Nanobody recognition of a Flavobacterium sigma factor sensor

A methionine on a target helix lies at the centre of this site, surrounded by the starting nanobody's hydrophobic side chains. The target is the sensor of an ECF-type sigma factor from Flavobacterium, or possibly one domain of it. Nothing here has been measured: structures and outcomes alike are computed predictions.

Target: MKKLLLTLLICASSISFAQEGREGGRIDAMRIAFITERLELTPAEAEKFWPVYNAYRSREKEIRKSKYMTVRGINNANLTEKEAATALAEIEKGETDLHENRRGFISKLKQIIPALKILKLKKAEDDFNRQLLKRYRNNKD

Starting nanobody: QVQLQESGGGLVQAGGSLRLSCAASGSVVKDNVVGWYRQAPGKQREFVAISGGGIAMYAGSVKGRFTISRDNAKNTVYLQMNSLEPEDTAVYYCNVFVGKVNYWGQGTQVTVSA

Backbone model:
């Protein structure tokens, strides 16, 4: 019974994770197609750009998740002054890590695509996120 | 390598409907991002619709009027266009994104008269 129950819990967690991964993966695929078109990436540029962009985004998500977990822990606990100081330092490190991650990403992109296309990336990301938000709002109706 | 051919364009009066079709060479529609874009004379090509894995997103100007769909067995992408307006007049291009490369059709003209 405990072995079967544990197996069912693991399977349920795996099913839920796979479901989220599939939807996230489909949105990421659409993001890749959208940005590739907007930046007018050549096949050669796209081949080099996307591994770098994906690594950048993966690291960004990791840092933001860590910051979120720190902030959530603060809100759910009675902290000593020492614990609060540690949490503050973790938040400050997270901000630094985000900045350094973005700076390193831009530095790598300069070796791959023209600066004009790098400038277009910010707008392309914003435009895609705006369309994604509109889809999300309409699905709530 | 991937070749796309649009059809179904034409002249239609405002308020009318058209259904565009895009036949692809090879089995590339099922597992890839597909889309429709359009270009009016003197303007840049603009996003109309994009779909991946049963999820679709639309430009604000066409939301609620246009529907992207696909038939995997026929390796075909569709755009159902309802409540057409003169501002929808453009050459419409089918798009499939395969292996980090955008493939395009030749385009089909849609003209919406007042």
């Amino acid at each position: 019974m405990k072995k079967l129950l544990l197996t069912l819990l693991i399977c349920a967690s795996s099913i839920s994770f796979a479901q989220e991964g599939r939807e996230g993966g489909r949105i990421d695929a659409m993001r890749i197609a959208f940005i590739t078109e907007r930046l007018e990436l050549t096949p050669a540029e796209a081949e080099k750009f996307w591994p770098v962009y994906n690594a950048y985004r993966s690291r960004e998500k990791e840092i933001r998740k860590s910051k979120y977990m720190t902030v959530r822990g603060i809100n759910n606990a009675n902290l000593t002054e020492k614990e609060a100081a540690t949490a503050l330092a973790e938040i400050e490190k997270g901000e630094t890590d985000l900045h350094e991650n973005r700076r390193g990403f831009i530095s790598k992109l300069k070796q791959i695509i023209p600066a004009l296309k790098i400038l277009k990336l910010k707008k392309a990301e914003d435009d895609f996120n705006r369309q994604l938000l509109k889809r999300y709002r309409n699905n709530k109706d | 390598q991937v070749q796309l051919q649009e059809s179904g364009g034409g002249l239609v009066q405002a308020g009318g409907s058209l259904r565009l079709s895009c036949a692809a060479s090879g089995s590339v529609v099922k597992d890839n991002v597909v889309g429709w874009y359009r270009q009016a004379p003197g303007k840049q090509r603009e996003f109309v619709a994009i779909s991946g894995g049963g999820i679709a997103m639309y430009a604000g100007s066409v939301k609620g009027r246009f529907t992207i769909s696909r038939d995997n067995a026929k390796n075909t992408v569709y755009l159902q266009m309802n409540s057409l307006e003169p501002e929808d007049t453009a050459v419409y291009y089918c798009n499939v994104f395969v292996g980090k490369v955008n493939y395009w059709g030749q385009g089909t003209q849609v003209t919406v008269s007042a």

Numbering runs sequentially along each chain, without an antibody scheme. The central methionine is the target's Met30, met by the binder's Val33 in CDR1 and Ile50, Ile55 and Met57 in CDR2. The binder's CDR3 reaches toward the target's Trp50, and its framework Arg45 forms a salt bridge with the target's Glu37. Each round edits the incumbent, the best binder so far, and is compared with it.

Round 1. Leucine goes in place of Ser51, histidine in place of Gly52 and arginine in place of Lys100. The serine grazes the target's Met30, the glycine grazes Arg26 and Met30, and the lysine rests on Trp50. As a result of these edits, affinity is predicted to be gained, and the variant becomes the incumbent. Leu51 remains marginal, but His52 settles against the target's Arg26 and Met30, and Arg100 adds Ala46. Fuller coverage of the surface probably explains the gain.

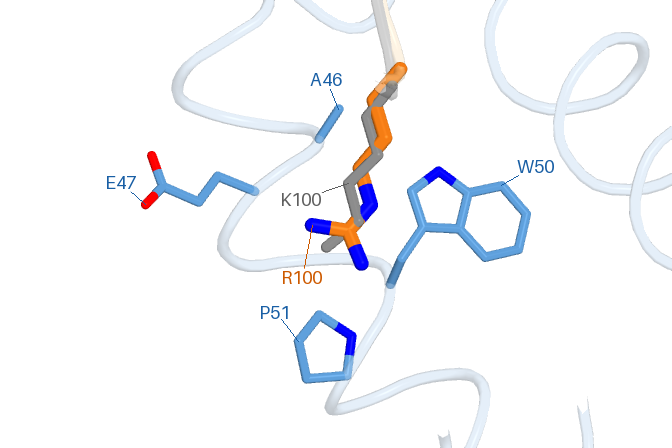
Arginine in place of Lys100 near the target's Ala46 and Trp50, with the old side chain gray, the new one orange and target residues blue. Throughout, dashed lines are the polar contacts of just the one model drawn; some don't hold up in repeat predictions, and the text doesn't count them.

Round 2. CDR2 takes lysine in place of Ile55 and tyrosine in place of Met57. Both original residues touch the target's Met30 and Arg135; the isoleucine also meets Glu23, Arg26 and Ile27, and the methionine Phe128, Gln131 and Leu132. Against the incumbent, the pair likely loses heavily on predicted binding and is discarded. No reliable bound arrangement emerges. Lysine may be repelled by the arginines, and a rigid ring may fit poorly where methionine can bend.

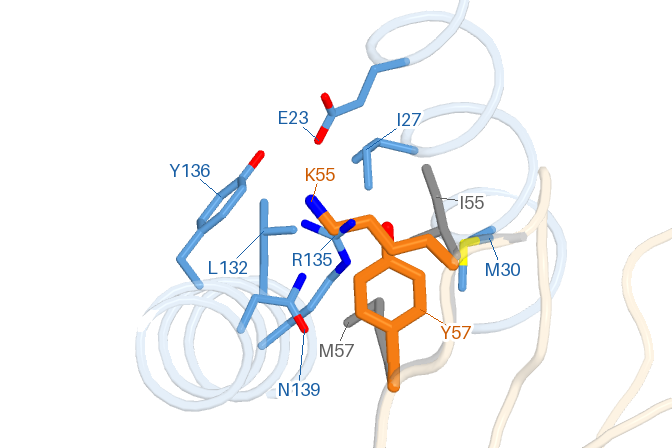
Lys55 and Tyr57, laid onto the earlier pose, near the target's Met30, Leu132 and Arg135.

Round 3. Leucine goes in place of both Met57, which bridges the target's Met30 and Leu132, and Arg100, which lies against Ala46 and Trp50. Basically, these edits push predicted binding far downward, and the incumbent stays. The complex cannot be placed with confidence. Leucine is shorter than either original and branched, so it may lack the reach for one site or both.

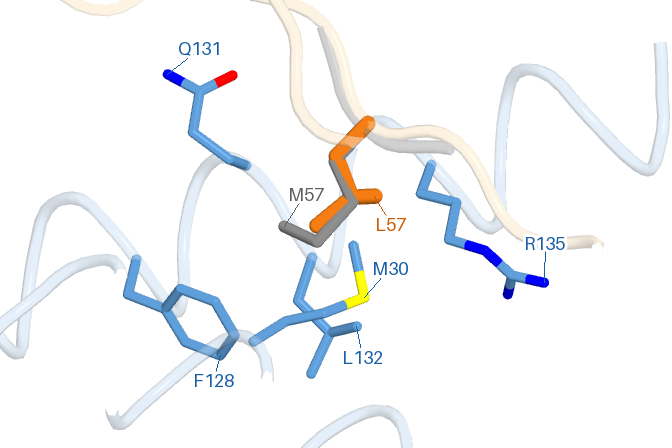
Leu57, laid onto the earlier pose, near the target's Met30, Phe128 and Leu132.

Round 4. The edits are phenylalanine in place of His52, tryptophan in place of Ala56 and leucine in place of Phe97. The histidine contacts the target's Arg26 and Met30, the alanine brushes Arg135, and Phe97 in CDR3 covers Ile32, Ala33 and Thr36. Much affinity is predicted to be lost as a result, and the edits are dropped. With no dependable pose, crowding in CDR2 and loss of the CDR3 ring are both possible causes.

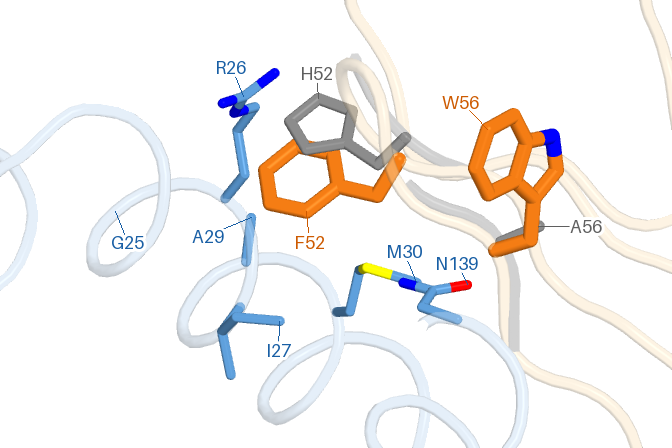
Phe52 and Trp56, laid onto the earlier pose, with the target's Arg26, Met30 and Asn139.

Round 5. Leucine goes in place of Val33, threonine in place of Gly53 and asparagine in place of Ala59. The valine sits against the target's Ala29, Met30 and Ala33, the glycine's backbone hydrogen-bonds to Arg26, and Ala59 skims Gln131. The variant likely loses to the incumbent by a wide margin in the model and is set aside. Its docking is uncertain. Small target alanines allow a close approach, which the longer leucine might obstruct.

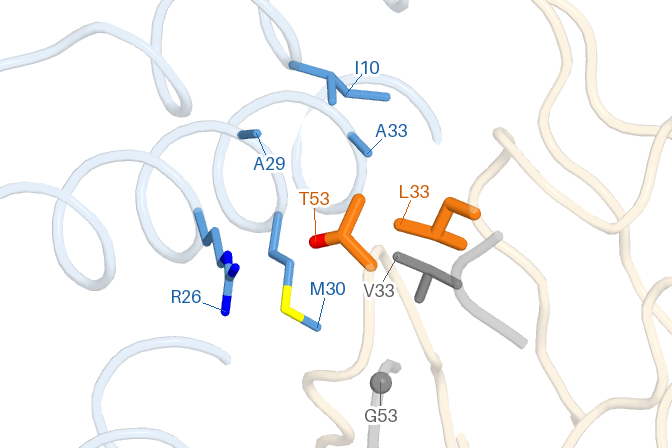
Leu33 and Thr53 near the target's Arg26, Ala29, Met30 and Ala33.

Round 6. This round puts leucine in place of Val33, glutamine in place of Leu51 and threonine in place of Phe97. The valine and phenylalanine flank the target's Ala33, while Leu51 lightly touches Met30. Together the edits push computed binding sharply downward, and none is kept. No trustworthy pose results. Leu33 is again a suspect, but threonine also removes much of the nonpolar surface that covers the target's Ile32.

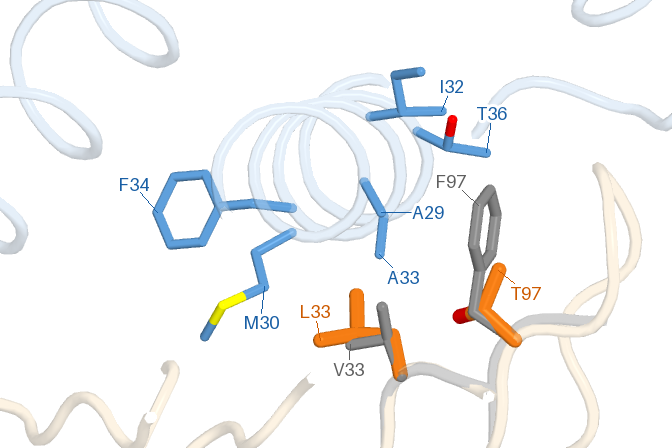
Leu33 and Thr97, laid onto the earlier pose, beside the target's Met30, Ile32 and Ala33.

Round 7. Isoleucine goes in place of Gly53, tyrosine in place of Ile55 and leucine in place of Phe97. The glycine hydrogen-bonds to the target's Arg26, the isoleucine adjoins Ile27 and Met30, and the phenylalanine spans Ile32 to Thr36. A large loss of affinity is predicted, so the incumbent stands. The model finds no convincing complex. Glycine permits backbone angles that isoleucine resists, though either other edit could be responsible.

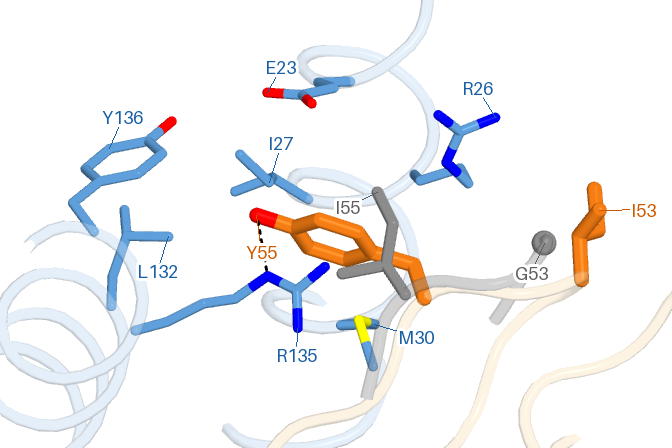
Ile53 and Tyr55 near the target's Glu23, Arg26, Ile27 and Met30.

Round 8. CDR3 takes tyrosine in place of Arg100, which touches the target's Ala46 and Trp50, and phenylalanine in place of Asn102, which touches Glu37. Against the incumbent, the pair likely wins by a wide margin on predicted binding and is carried forward. Tyr100 keeps the old contacts and adds the target's Ile32 and Glu47, while Phe102 spreads over Ala33, Thr36 and Glu37. Broad rings plausibly bury more of these helical faces, outweighing the contact that the binder's Phe47 loses with the target's Gln131. Neither edit can be credited alone.

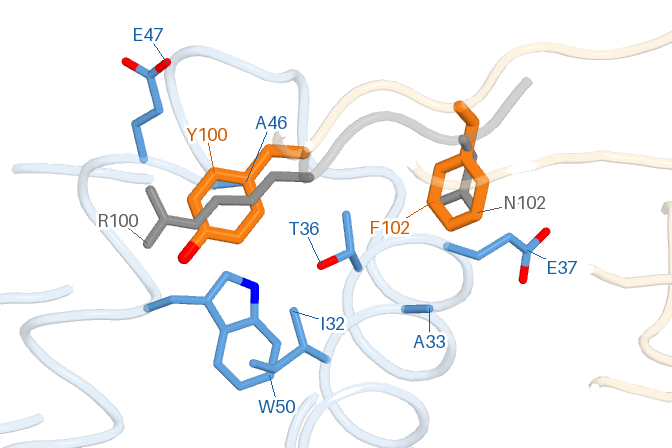
Tyr100 and Phe102 with the target's Ile32, Ala33, Thr36, Glu37 and Trp50.

Round 9. Tryptophan goes in place of Val101, which meets the target's Pro43, and glutamine in place of Phe102, which overlies Ala33, Thr36 and Glu37. These edits push predicted binding steeply downward and are abandoned. The binding geometry is unresolved. Since the amide of Asn102 was compatible with docking, glutamine may be the lesser problem, and tryptophan may be too bulky beside the target's proline.

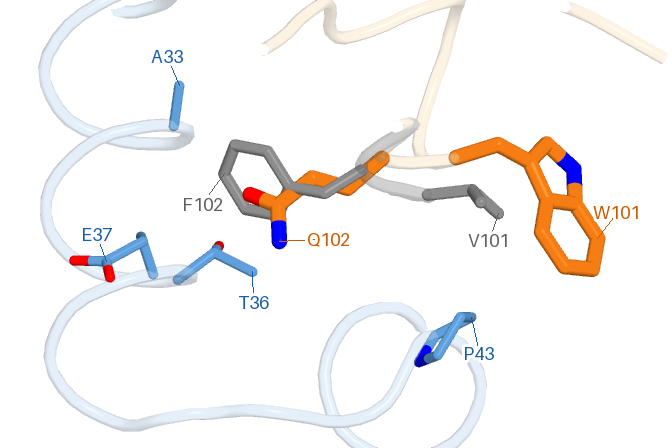
Trp101 and Gln102, laid onto the earlier pose, near the target's Thr36, Glu37 and Pro43.

Round 10. CDR2 takes aspartate in place of Gly54, which has no steady partner, and arginine in place of Tyr58, which grazes the target's Gln131. As a result, affinity is predicted to be gained, and this variant becomes the incumbent. Asp54 forms a salt bridge with the target's Arg26, which loses its hydrogen bond to the binder's Gly53. Arg58 only brushes the target's Leu132 and Arg135. The binder's Phe47, Ile55 and Met57 gain the target's Leu132, Tyr136 and Leu133 respectively, while Ile55 leaves Arg135 and Met57 leaves Gln131. Charge pairing and more hydrophobic packing may both contribute.

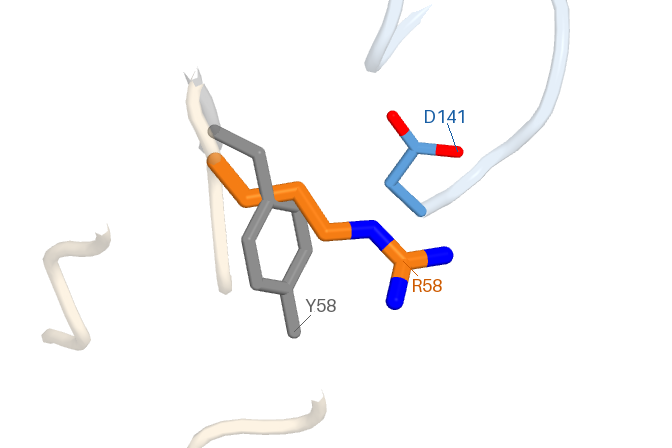
Arginine in place of Tyr58, with the target's Asp141.

Round 11. Tryptophan goes in place of His52, beside the target's Arg26 and Met30, and tyrosine in place of Phe102, over Ala33, Thr36 and Glu37. The pair likely loses badly to the incumbent on computed binding and is rejected. Trp52 adds the target's Ala29, and Tyr102 hydrogen-bonds to the backbone of Ala33 but leaves Thr36. The pose shifts, undoing the recent contacts with the target's Leu132, Leu133 and Tyr136. The larger side chains seem to win local contacts at the expense of overall fit.

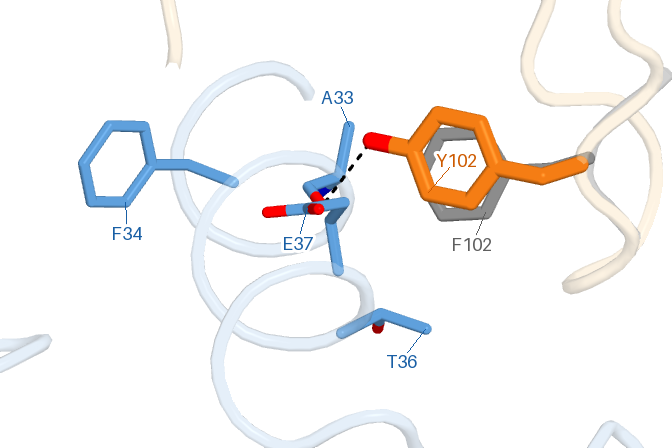
Tyrosine in place of Phe102 beside the target's Ala33, Thr36 and Glu37.

Round 12. The edits are tyrosine in place of Asp54, the partner of the target's Arg26, and valine in place of Ile55, which touches Glu23, Arg26, Met30 and Tyr136. They push predicted binding downward, and the incumbent remains. Tyr54 lies against the target's Arg26 without a salt bridge, and the shorter Val55 misses Tyr136. The binder's Met57 also loses the target's Leu133 and Tyr136. A new hydrogen bond from the binder's Ala56 backbone to the target's Arg135 apparently cannot compensate.

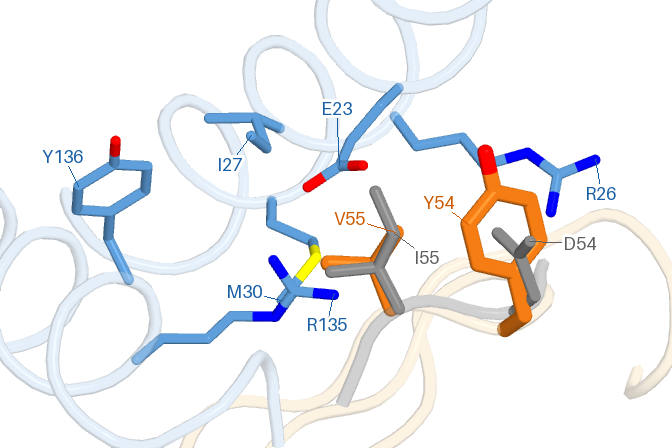
Tyr54 and Val55 near the target's Arg26, Met30 and Tyr136.

Round 13. Threonine goes in place of Gly53, now only grazing the target's Arg26, and valine in place of Tyr100, which contacts Ile32, Pro43, Ala46, Glu47 and Trp50. Affinity is predicted to be lost, and neither edit is retained. Thr53 leans on the target's Arg26, but Val100 keeps only Pro43 and Ala46, and the contacts gained at Leu132, Leu133 and Tyr136 lapse. Valine probably cannot span the surface that the ring covers.

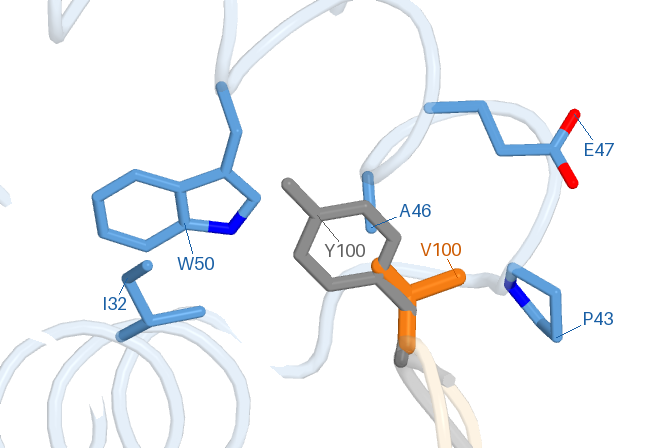
Valine in place of Tyr100 with the target's Ile32, Pro43, Ala46 and Trp50.

Round 14. Lysine goes in place of Ile55, between the target's Met30 and Tyr136, and arginine in place of Tyr100, between Ile32 and Trp50. Against the incumbent, the variant likely loses heavily on predicted binding and is discarded. It has no credible pose. Arg100 was tolerated earlier, whereas both variants carrying Lys55 fail to dock convincingly, so suspicion falls on the positive charge near the target's Arg26 and Met30.

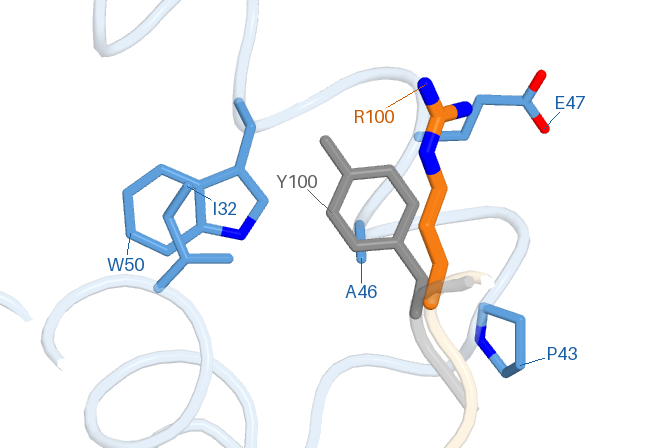
Arg100, laid onto the earlier pose, near the target's Ile32, Glu47 and Trp50.

Round 15. This round puts lysine in place of Gly53, at the edge of the target's Arg26, and asparagine in place of Phe97, over Ile32, Ala33 and Thr36. The edits push predicted binding far downward and are not adopted. Lys53 lies against the like-charged Arg26 of the target, Asn97 retains only Ala33, and the contacts gained at Leu132, Leu133 and Tyr136 again disappear. Repulsion and lost nonpolar cover are both plausible causes.

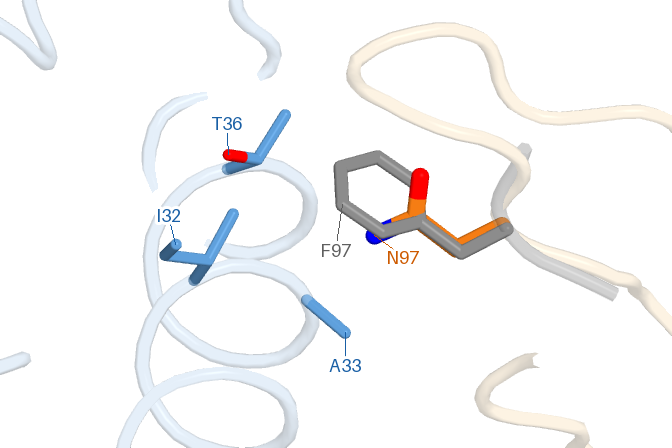
Asparagine in place of Phe97 beside the target's Ile32, Ala33 and Thr36.

The best design comes from round 10 and carries Leu51, His52, Asp54, Arg58, Tyr100 and Phe102. Its interface is modelled with confidence, and it is predicted to bind far better than the starting nanobody.

Final nanobody: QVQLQESGGGLVQAGGSLRLSCAASGSVVKDNVVGWYRQAPGKQREFVAILHGDIAMRAGSVKGRFTISRDNAKNTVYLQMNSLEPEDTAVYYCNVFVGYVFYWGQGTQVTVSA

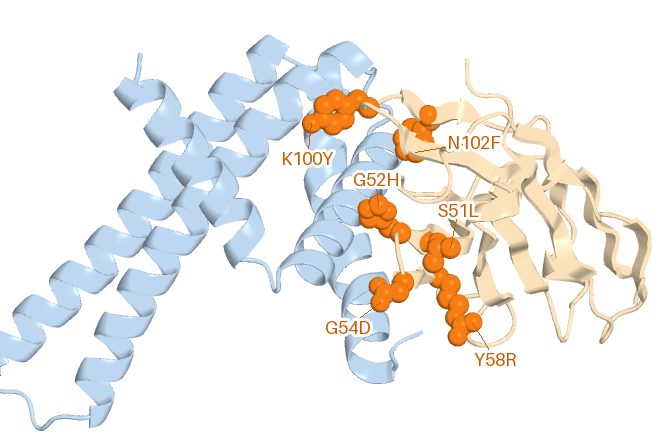
The whole final complex, with the target pale blue, the binder pale orange and side chains that differ from the start as orange spheres.

The predictions favor a closely fitted hydrophobic centre, though every round combines edits and individual preferences remain inferences. Around the target's Met30, they favor compact Val33, aliphatic Ile50 and Ile55, and a flexible Met57 that reaches the target's Phe128, Leu132, Leu133 and Tyr136. Beside the target's Arg26, they favor a modest ring at binder position 52, glycine at 53 and an acid at 54. In CDR3, aromatic side chains at 97, 100 and 102 cover the target from Ile32 to Trp50, with a small Val101 against the target's Pro43. The framework supports this with Phe47 on the target's Phe34 and Leu132, and Tyr37, Arg45 and Trp104 around the target's Glu37.

The same predictions argue against positive charge at binder positions 53 and 55, extra bulk at 33, 52 and 101, replacement of Met57, and small side chains in place of the CDR3 rings. They give little reward to an added hydrogen bond that comes at the cost of hydrophobic packing.